# Designing a minibinder against a ubiquinone biosynthesis protein

The target is a ubiquinone biosynthesis protein, possibly a single domain of it.

Target sequence: MYEFQKQNSAQTLKEGLEEFYSINPAFKEILNIDSPNTRIFKEHDYTHVLFGLGTSIEEESLLDTYVIWGMKFNWGSIIDFYKDPDYSEFIKTITTKHGGYWGIFKIYMSLMPLKFKIFKLCMKMNKRWNYHHISDEYLNKSLKEIREEYNIELLPLDQIPIGRYQSSQMK

Starting binder sequence: MTLEELYKLGGEKFDKAKTLEEALKVAEEIFEEAKEIYRKQPNYSPDVIAVIEAEKTVFKLFLEVVFKNQ

Folding the sequences together gives this model.
Amino acid sequence: MYEFQKQNSAQTLKEGLEEFYSINPAFKEILNIDSPNTRIFKEHDYTHVLFGLGTSIEEESLLDTYVIWGMKFNWGSIIDFYKDPDYSEFIKTITTKHGGYWGIFKIYMSLMPLKFKIFKLCMKMNKRWNYHHISDEYLNKSLKEIREEYNIELLPLDQIPIGRYQSSQMK
Amino acid sequence: MTLEELYKLGGEKFDKAKTLEEALKVAEEIFEEAKEIYRKQPNYSPDVIAVIEAEKTVFKLFLEVVFKNQ
Repeated sequence: MYEFQKQNSAQTLKEGLEEFYSINPAFKEILNIDSPNTRIFKEHDYTHVLFGLGTSIEEESLLDTYVIWGMKFNWGSIIDFYKDPDYSEFIKTITTKHGGYWGIFKIYMSLMPLKFKIFKLCMKMNKRWNYHHISDEYLNKSLKEIREEYNIELLPLDQIPIGRYQSSQMK
Repeated sequence: MTLEELYKLGGEKFDKAKTLEEALKVAEEIFEEAKEIYRKQPNYSPDVIAVIEAEKTVFKLFLEVVFKNQ
């Protein structure tokens, strides 16, 4: 369990993102691309830190549920993210790795009980996280302080079936 | 129908879908059947339907990306 994944982490949001990138350097490399969508990738990466989720296919799928129900959400922003060429190439790679459409469908459906739990956790939140333009003030707040302010509860990591489907394409 | 049976059916139907339109139709059918399975559960909550609907929308976006890049 990494420090940003602890409910009461004393890391600032900025420090949590630095830890996230130390574990996932490929995600940091995307920020070097001079593109209109680079801001959207960084904003997404902060949601990994805020909700304490890593980058496995299971965790990305569960993070989508936190984003939909726990943030000031706009389907237009999600559509723009999915249509970005670099994200599209990532999605194609993931789909091939996990057995095509059926493999991805199976993963999504197997996670439904946890997604319902995340929905309930999000309904307890005091306010929704603002997806856009994270301020310097919030970058310097601790994860503990932010999570207390919003009443964010992290999904217990030991409930996530990480790695069960990462090699399913090989069957 | 059980969830396990739905998984098998979805796999079979998605394997046969060769166009985005066909894949989107399969997704619509399969996620609607998932809603019906959950509606019949003794501890059913309407919130479950909202979560499944959101997942259907995300999965359809995923299909659009995959088919557009083929």

The structures and the effect of every mutation are inferred from computer predictions, not measured.

## Trial 1: G11Y/Y38A

Does G11Y/Y38A reduce the binder's affinity for the target? Yes, predicted affinity falls. In binder helix 1, tyrosine packs against target W102, which glycine only grazes, but in helix 2, alanine gives up Y38's contact with target F116. Losing that aromatic pairing may outweigh the gain, though either mutation could be responsible. The starting design remains the current lead.

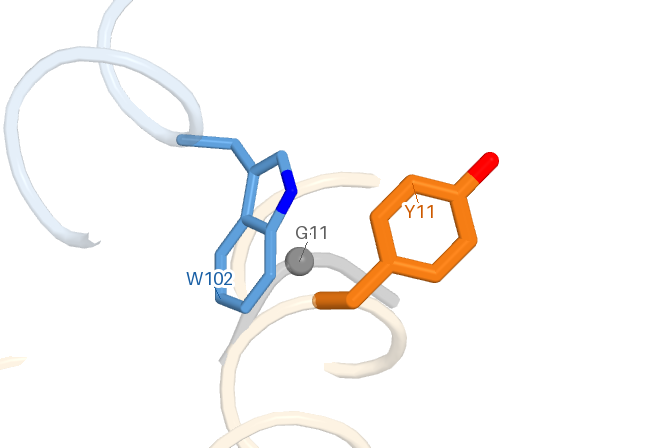
G11Y beside target W102, with the old side chain in gray, the new in orange and target residues in blue. Dashes in these pictures mark polar contacts in a single prediction; the text follows the consensus of the predictions, so the two can differ.

## Trial 2: L63H

What is the expected effect of L63H? It is expected to diminish binding greatly, so leucine stays. This helix 3 residue lies against target Y101. Histidine keeps that contact and adds target I104, but nearby binder residues lose contacts with target T95 and I91. A polar ring probably suits this hydrophobic patch poorly.

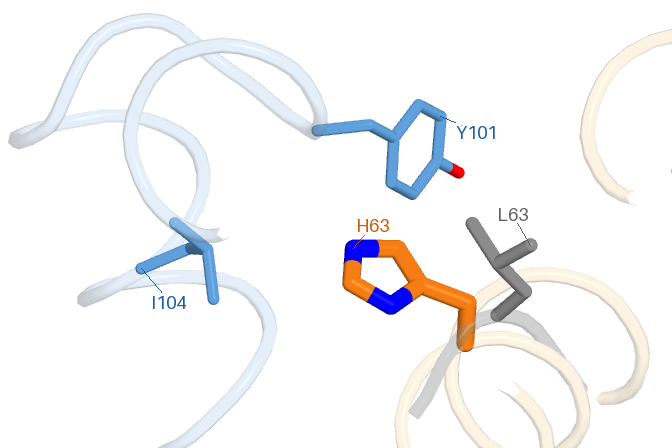
L63H with target Y101 and I104.

## Trial 3: G11V/V65I

Briefly, what does G11V/V65I do to binding? It severely impairs predicted binding, and both mutations are dropped. Binder V11 reaches target W102, and I65 in helix 3 still meets target Y82, S88 and I91, while binder V58 loses target W75. Extra bulk at either site may disturb the fit.

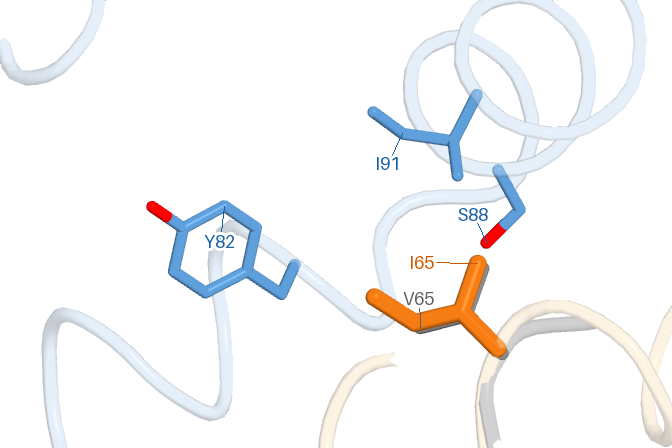
V65I among target Y82, S88 and I91.

## Trial 4: V48Q

Could V48Q give the binder a tighter hold? Yes, the predicted hold is tighter, and this becomes the current lead. Glutamine, early in helix 3, rests against target F116 just as valine does. Elsewhere, target Y101 gains hydrogen bonds to the backbone of binder F14 and A17, and trades contact with binder V66 for F62. The same shifts accompany the setback in trial 1, so contacts alone do not explain the gain.

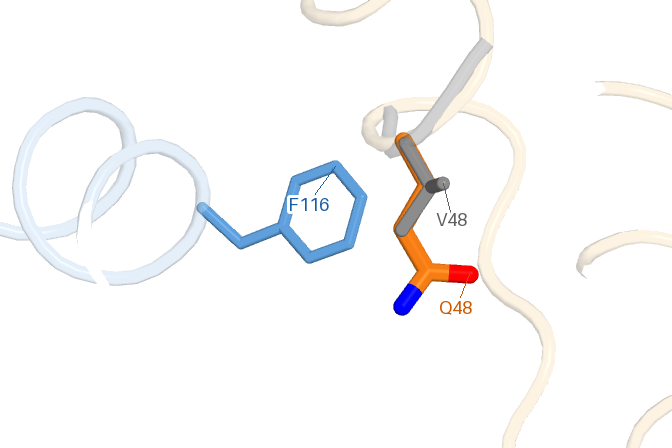
V48Q next to target F116.

## Trial 5: I30T

Does I30T reduce affinity? No, predicted affinity seems steady, and the current lead stands. Threonine preserves this helix 2 contact with target F105, although binder A17 loses its hydrogen bond to target Y101. Branched like isoleucine, threonine may offer enough of the same shape.

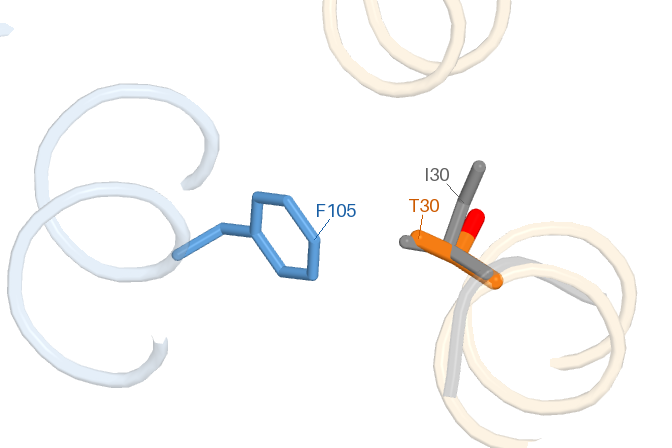
I30T beside target F105.

## Trial 6: Y38L

What should we expect from Y38L? Binding is expected to weaken, so tyrosine stays. Leucine still touches target F116, and no lost contact explains the decline. A broad aromatic ring may simply cover that phenylalanine better.

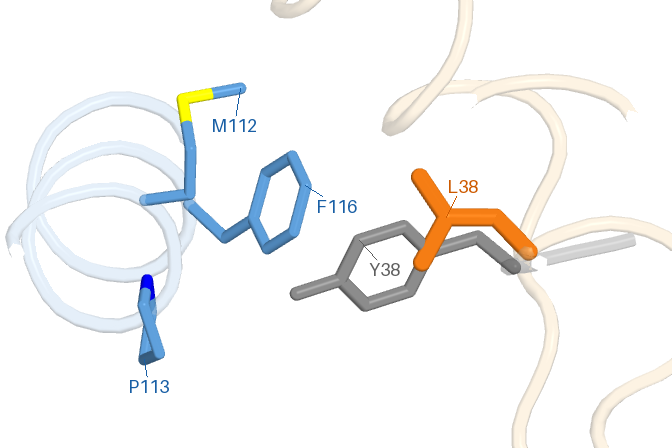
Y38L with target M112, P113 and F116.

## Trial 7: Y38W

And how does Y38W affect binding? It has essentially no predicted effect and is not kept. Tryptophan retains target F116 and adds M109 and M112, while binder F14 loses target F105 and binder A17 loses its hydrogen bond. Set beside leucine, this suggests that position 38 benefits from a ring, but gains nothing from a larger one.

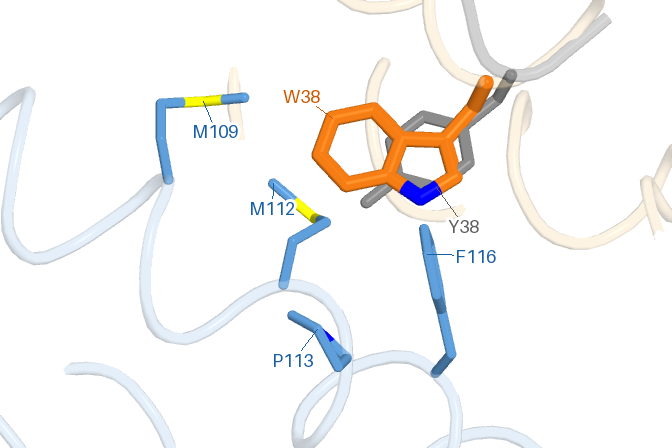
Y38W with target M109, M112, P113 and F116.

## Trial 8: D47W/K68I

Could D47W/K68I tighten the hold? No, the modelled hold stays similar, and neither mutation is carried forward. At one end of helix 3, tryptophan spreads across target F116, F119 and K120, where aspartate meets only F119. At the other, isoleucine loses lysine's glancing contact with target K83. Both may be neutral, or their effects may cancel.

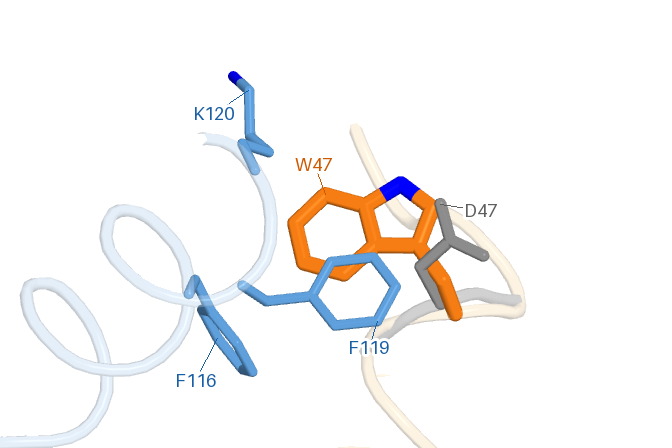
D47W near target F116, F119 and K120.

## Trial 9: V51L/T57A

Does V51L/T57A lower affinity? Yes, predicted affinity drops sharply, and the current lead is unchanged. In helix 3, leucine adds target M112 to valine's contacts with K115, F116 and F119, while alanine nearly loses threonine's contact with target W75. Binder Y38 and A50 also part from target F116 and W69, respectively. Crowding at 51, a gap at 57, or both could be the cause.

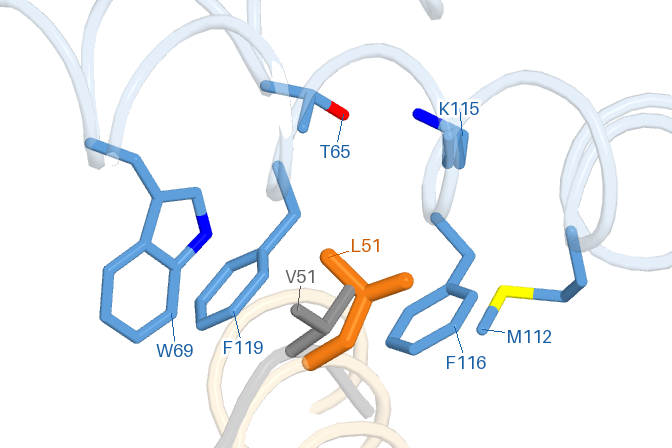
V51L among target T65, W69, M112, K115, F116 and F119.

## Trial 10: F62L

What is the expected effect of F62L? Little change in binding is expected, and phenylalanine stays. This helix 3 leucine keeps target I91 and I104 but loses T95 and Y101, the latter now met by binder F59. A smaller hydrophobic side chain appears sufficient here.

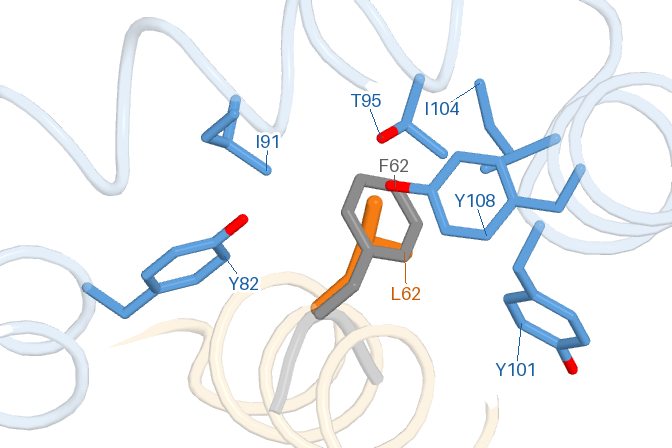
F62L with target residues including I91, T95, Y101 and I104.

## Trial 11: G10F/I52F

In short, what does G10F/I52F do to binding? It impairs predicted binding, so both mutations are discarded. In helix 1, phenylalanine only skims target W102, as glycine does. In helix 3, F52 adds target M109 to isoleucine's contacts with M112 and F116. The contacts do not explain the loss, though either ring might strain the binder's own packing.

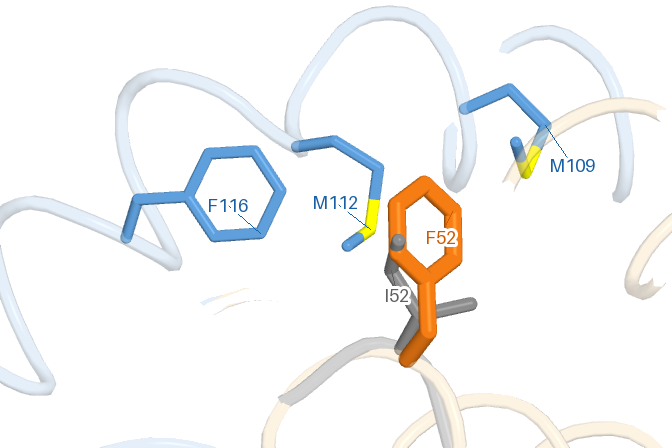
I52F beside target M109, M112 and F116.

## Trial 12: I30V

Could I30V strengthen the hold? No, the predicted hold is much the same, and isoleucine stays. Valine is one carbon smaller yet still reaches target F105. As with threonine, this position seems to tolerate a shorter branched side chain.

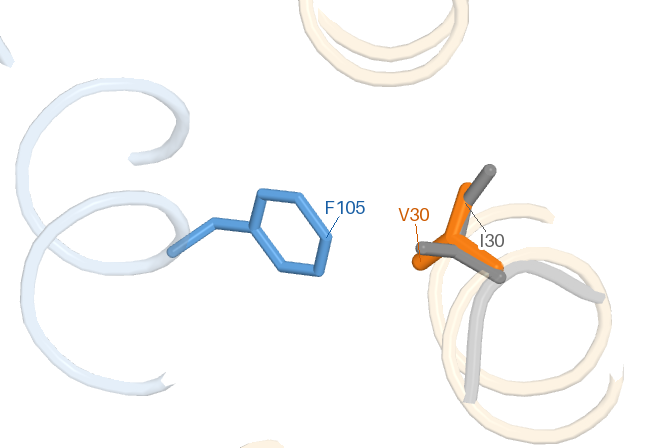
I30V next to target F105.

## Trial 13: Y7V/A23L

Does Y7V/A23L reduce affinity? No, predicted affinity rises, and both mutations join V48Q in the current lead. In helix 1, valine gives up tyrosine's hydrogen bond to the backbone of target M109, but now nestles against F105 and K106 as well as M109. In helix 2, leucine reaches target Y101, whereas alanine has no lasting contact. Target Y101 also loses its hydrogen bonds to binder F14 and A17. Better hydrophobic packing plausibly outweighs the lost bonds, though neither mutation can take the credit alone.

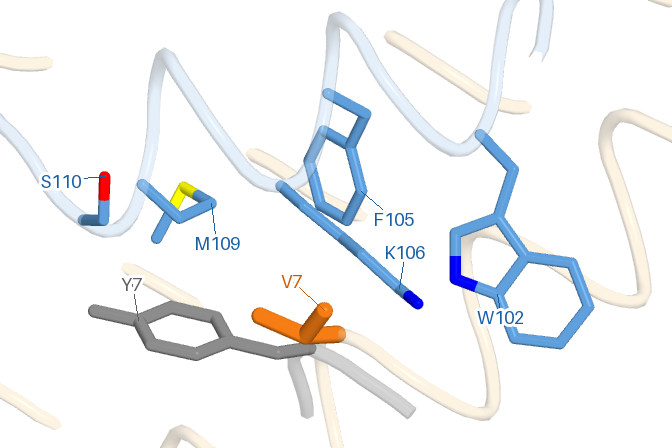
Y7V with target W102, F105, K106, M109 and S110.

## Trial 14: L23H/N69L

What do we expect of L23H/N69L? It is expected to diminish binding, and the current lead stands. Histidine still touches target Y101, but binder F14 no longer does. Late in helix 3, L69 keeps the backbone hydrogen bond to target K92 and adds contact with S88. Histidine beside target Y101 recalls trial 2 and may again be too polar, although N69L could also contribute.

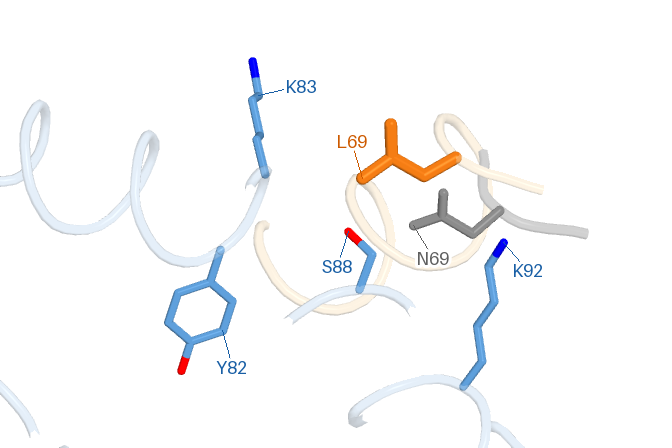
N69L near target Y82, K83, S88 and K92.

## Trial 15: V7Y/Q48V

Briefly, how does V7Y/Q48V affect binding? It greatly impairs predicted binding, so V7 and Q48 stay. Tyrosine regains its hydrogen bond to target M109 but loses F105 and K106, while position 48 still meets target F116. Only A23L remains of the accepted mutations, which suggests that V7, Q48 or both matter considerably.

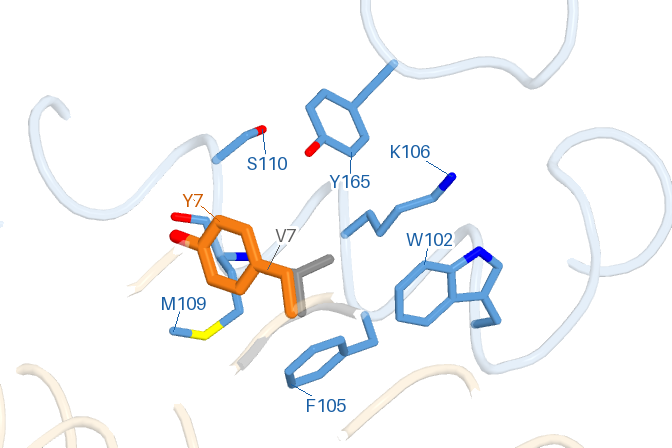
V7Y with target residues including F105, K106, M109 and S110.

## Trial 16: N69S

Could N69S give a tighter hold? No, the computed hold stays similar, and asparagine is retained. Both residues make the backbone hydrogen bond to target K92, which probably depends little on the side chain.

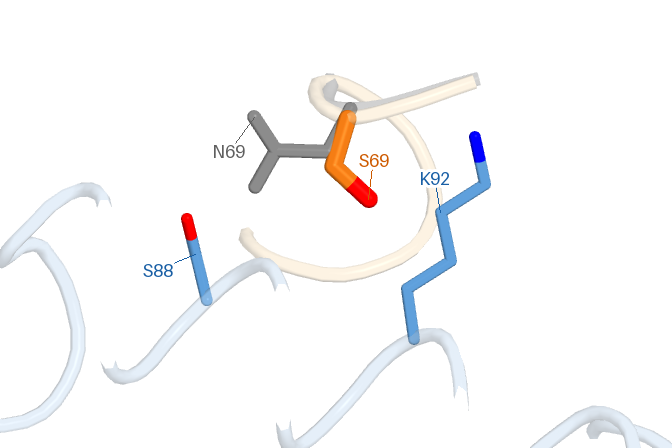
N69S beside target S88 and K92.

## What this target wants from a binder

The best design comes from trial 13. It carries Y7V/A23L/V48Q and is predicted to bind far better than the start, with a confidently modelled interface.

Final binder sequence: MTLEELVKLGGEKFDKAKTLEELLKVAEEIFEEAKEIYRKQPNYSPDQIAVIEAEKTVFKLFLEVVFKNQ

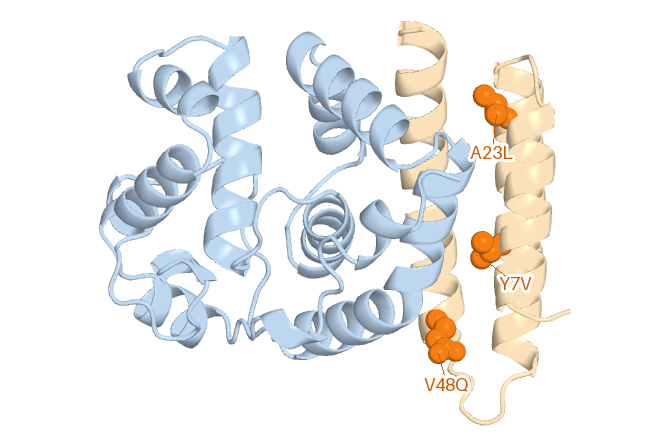
The final complex, with the target in pale blue, the binder in pale orange and side chains that differ from the start as orange spheres.

The predictions favor a largely hydrophobic face built on binder helix 3. Its V51 and I52 lie against the target patch around F116, while A54, T57 and V58 meet target W75. Further along, binder F59, L61, F62, L63, V65 and V66 cover a surface that includes target Y82, I91, Y101, I104 and F105. Binder E55 and E64 form salt bridges with target K115 and K83, respectively, though no trial tests them.

Around this core, the predictions favor glutamine at binder position 48, an aromatic ring at 38, and valine at 7 paired with leucine at 23. Smaller side chains are tolerated at 30, 62 and 69.

They disfavor histidine at 63 and leucine at 38. Less certainly, because these mutations come in pairs, they disfavor histidine at 23, leucine at 69, alanine at 57 and added bulk at 10, 11, 51, 52 or 65. Touching more target residues does not by itself improve predicted binding.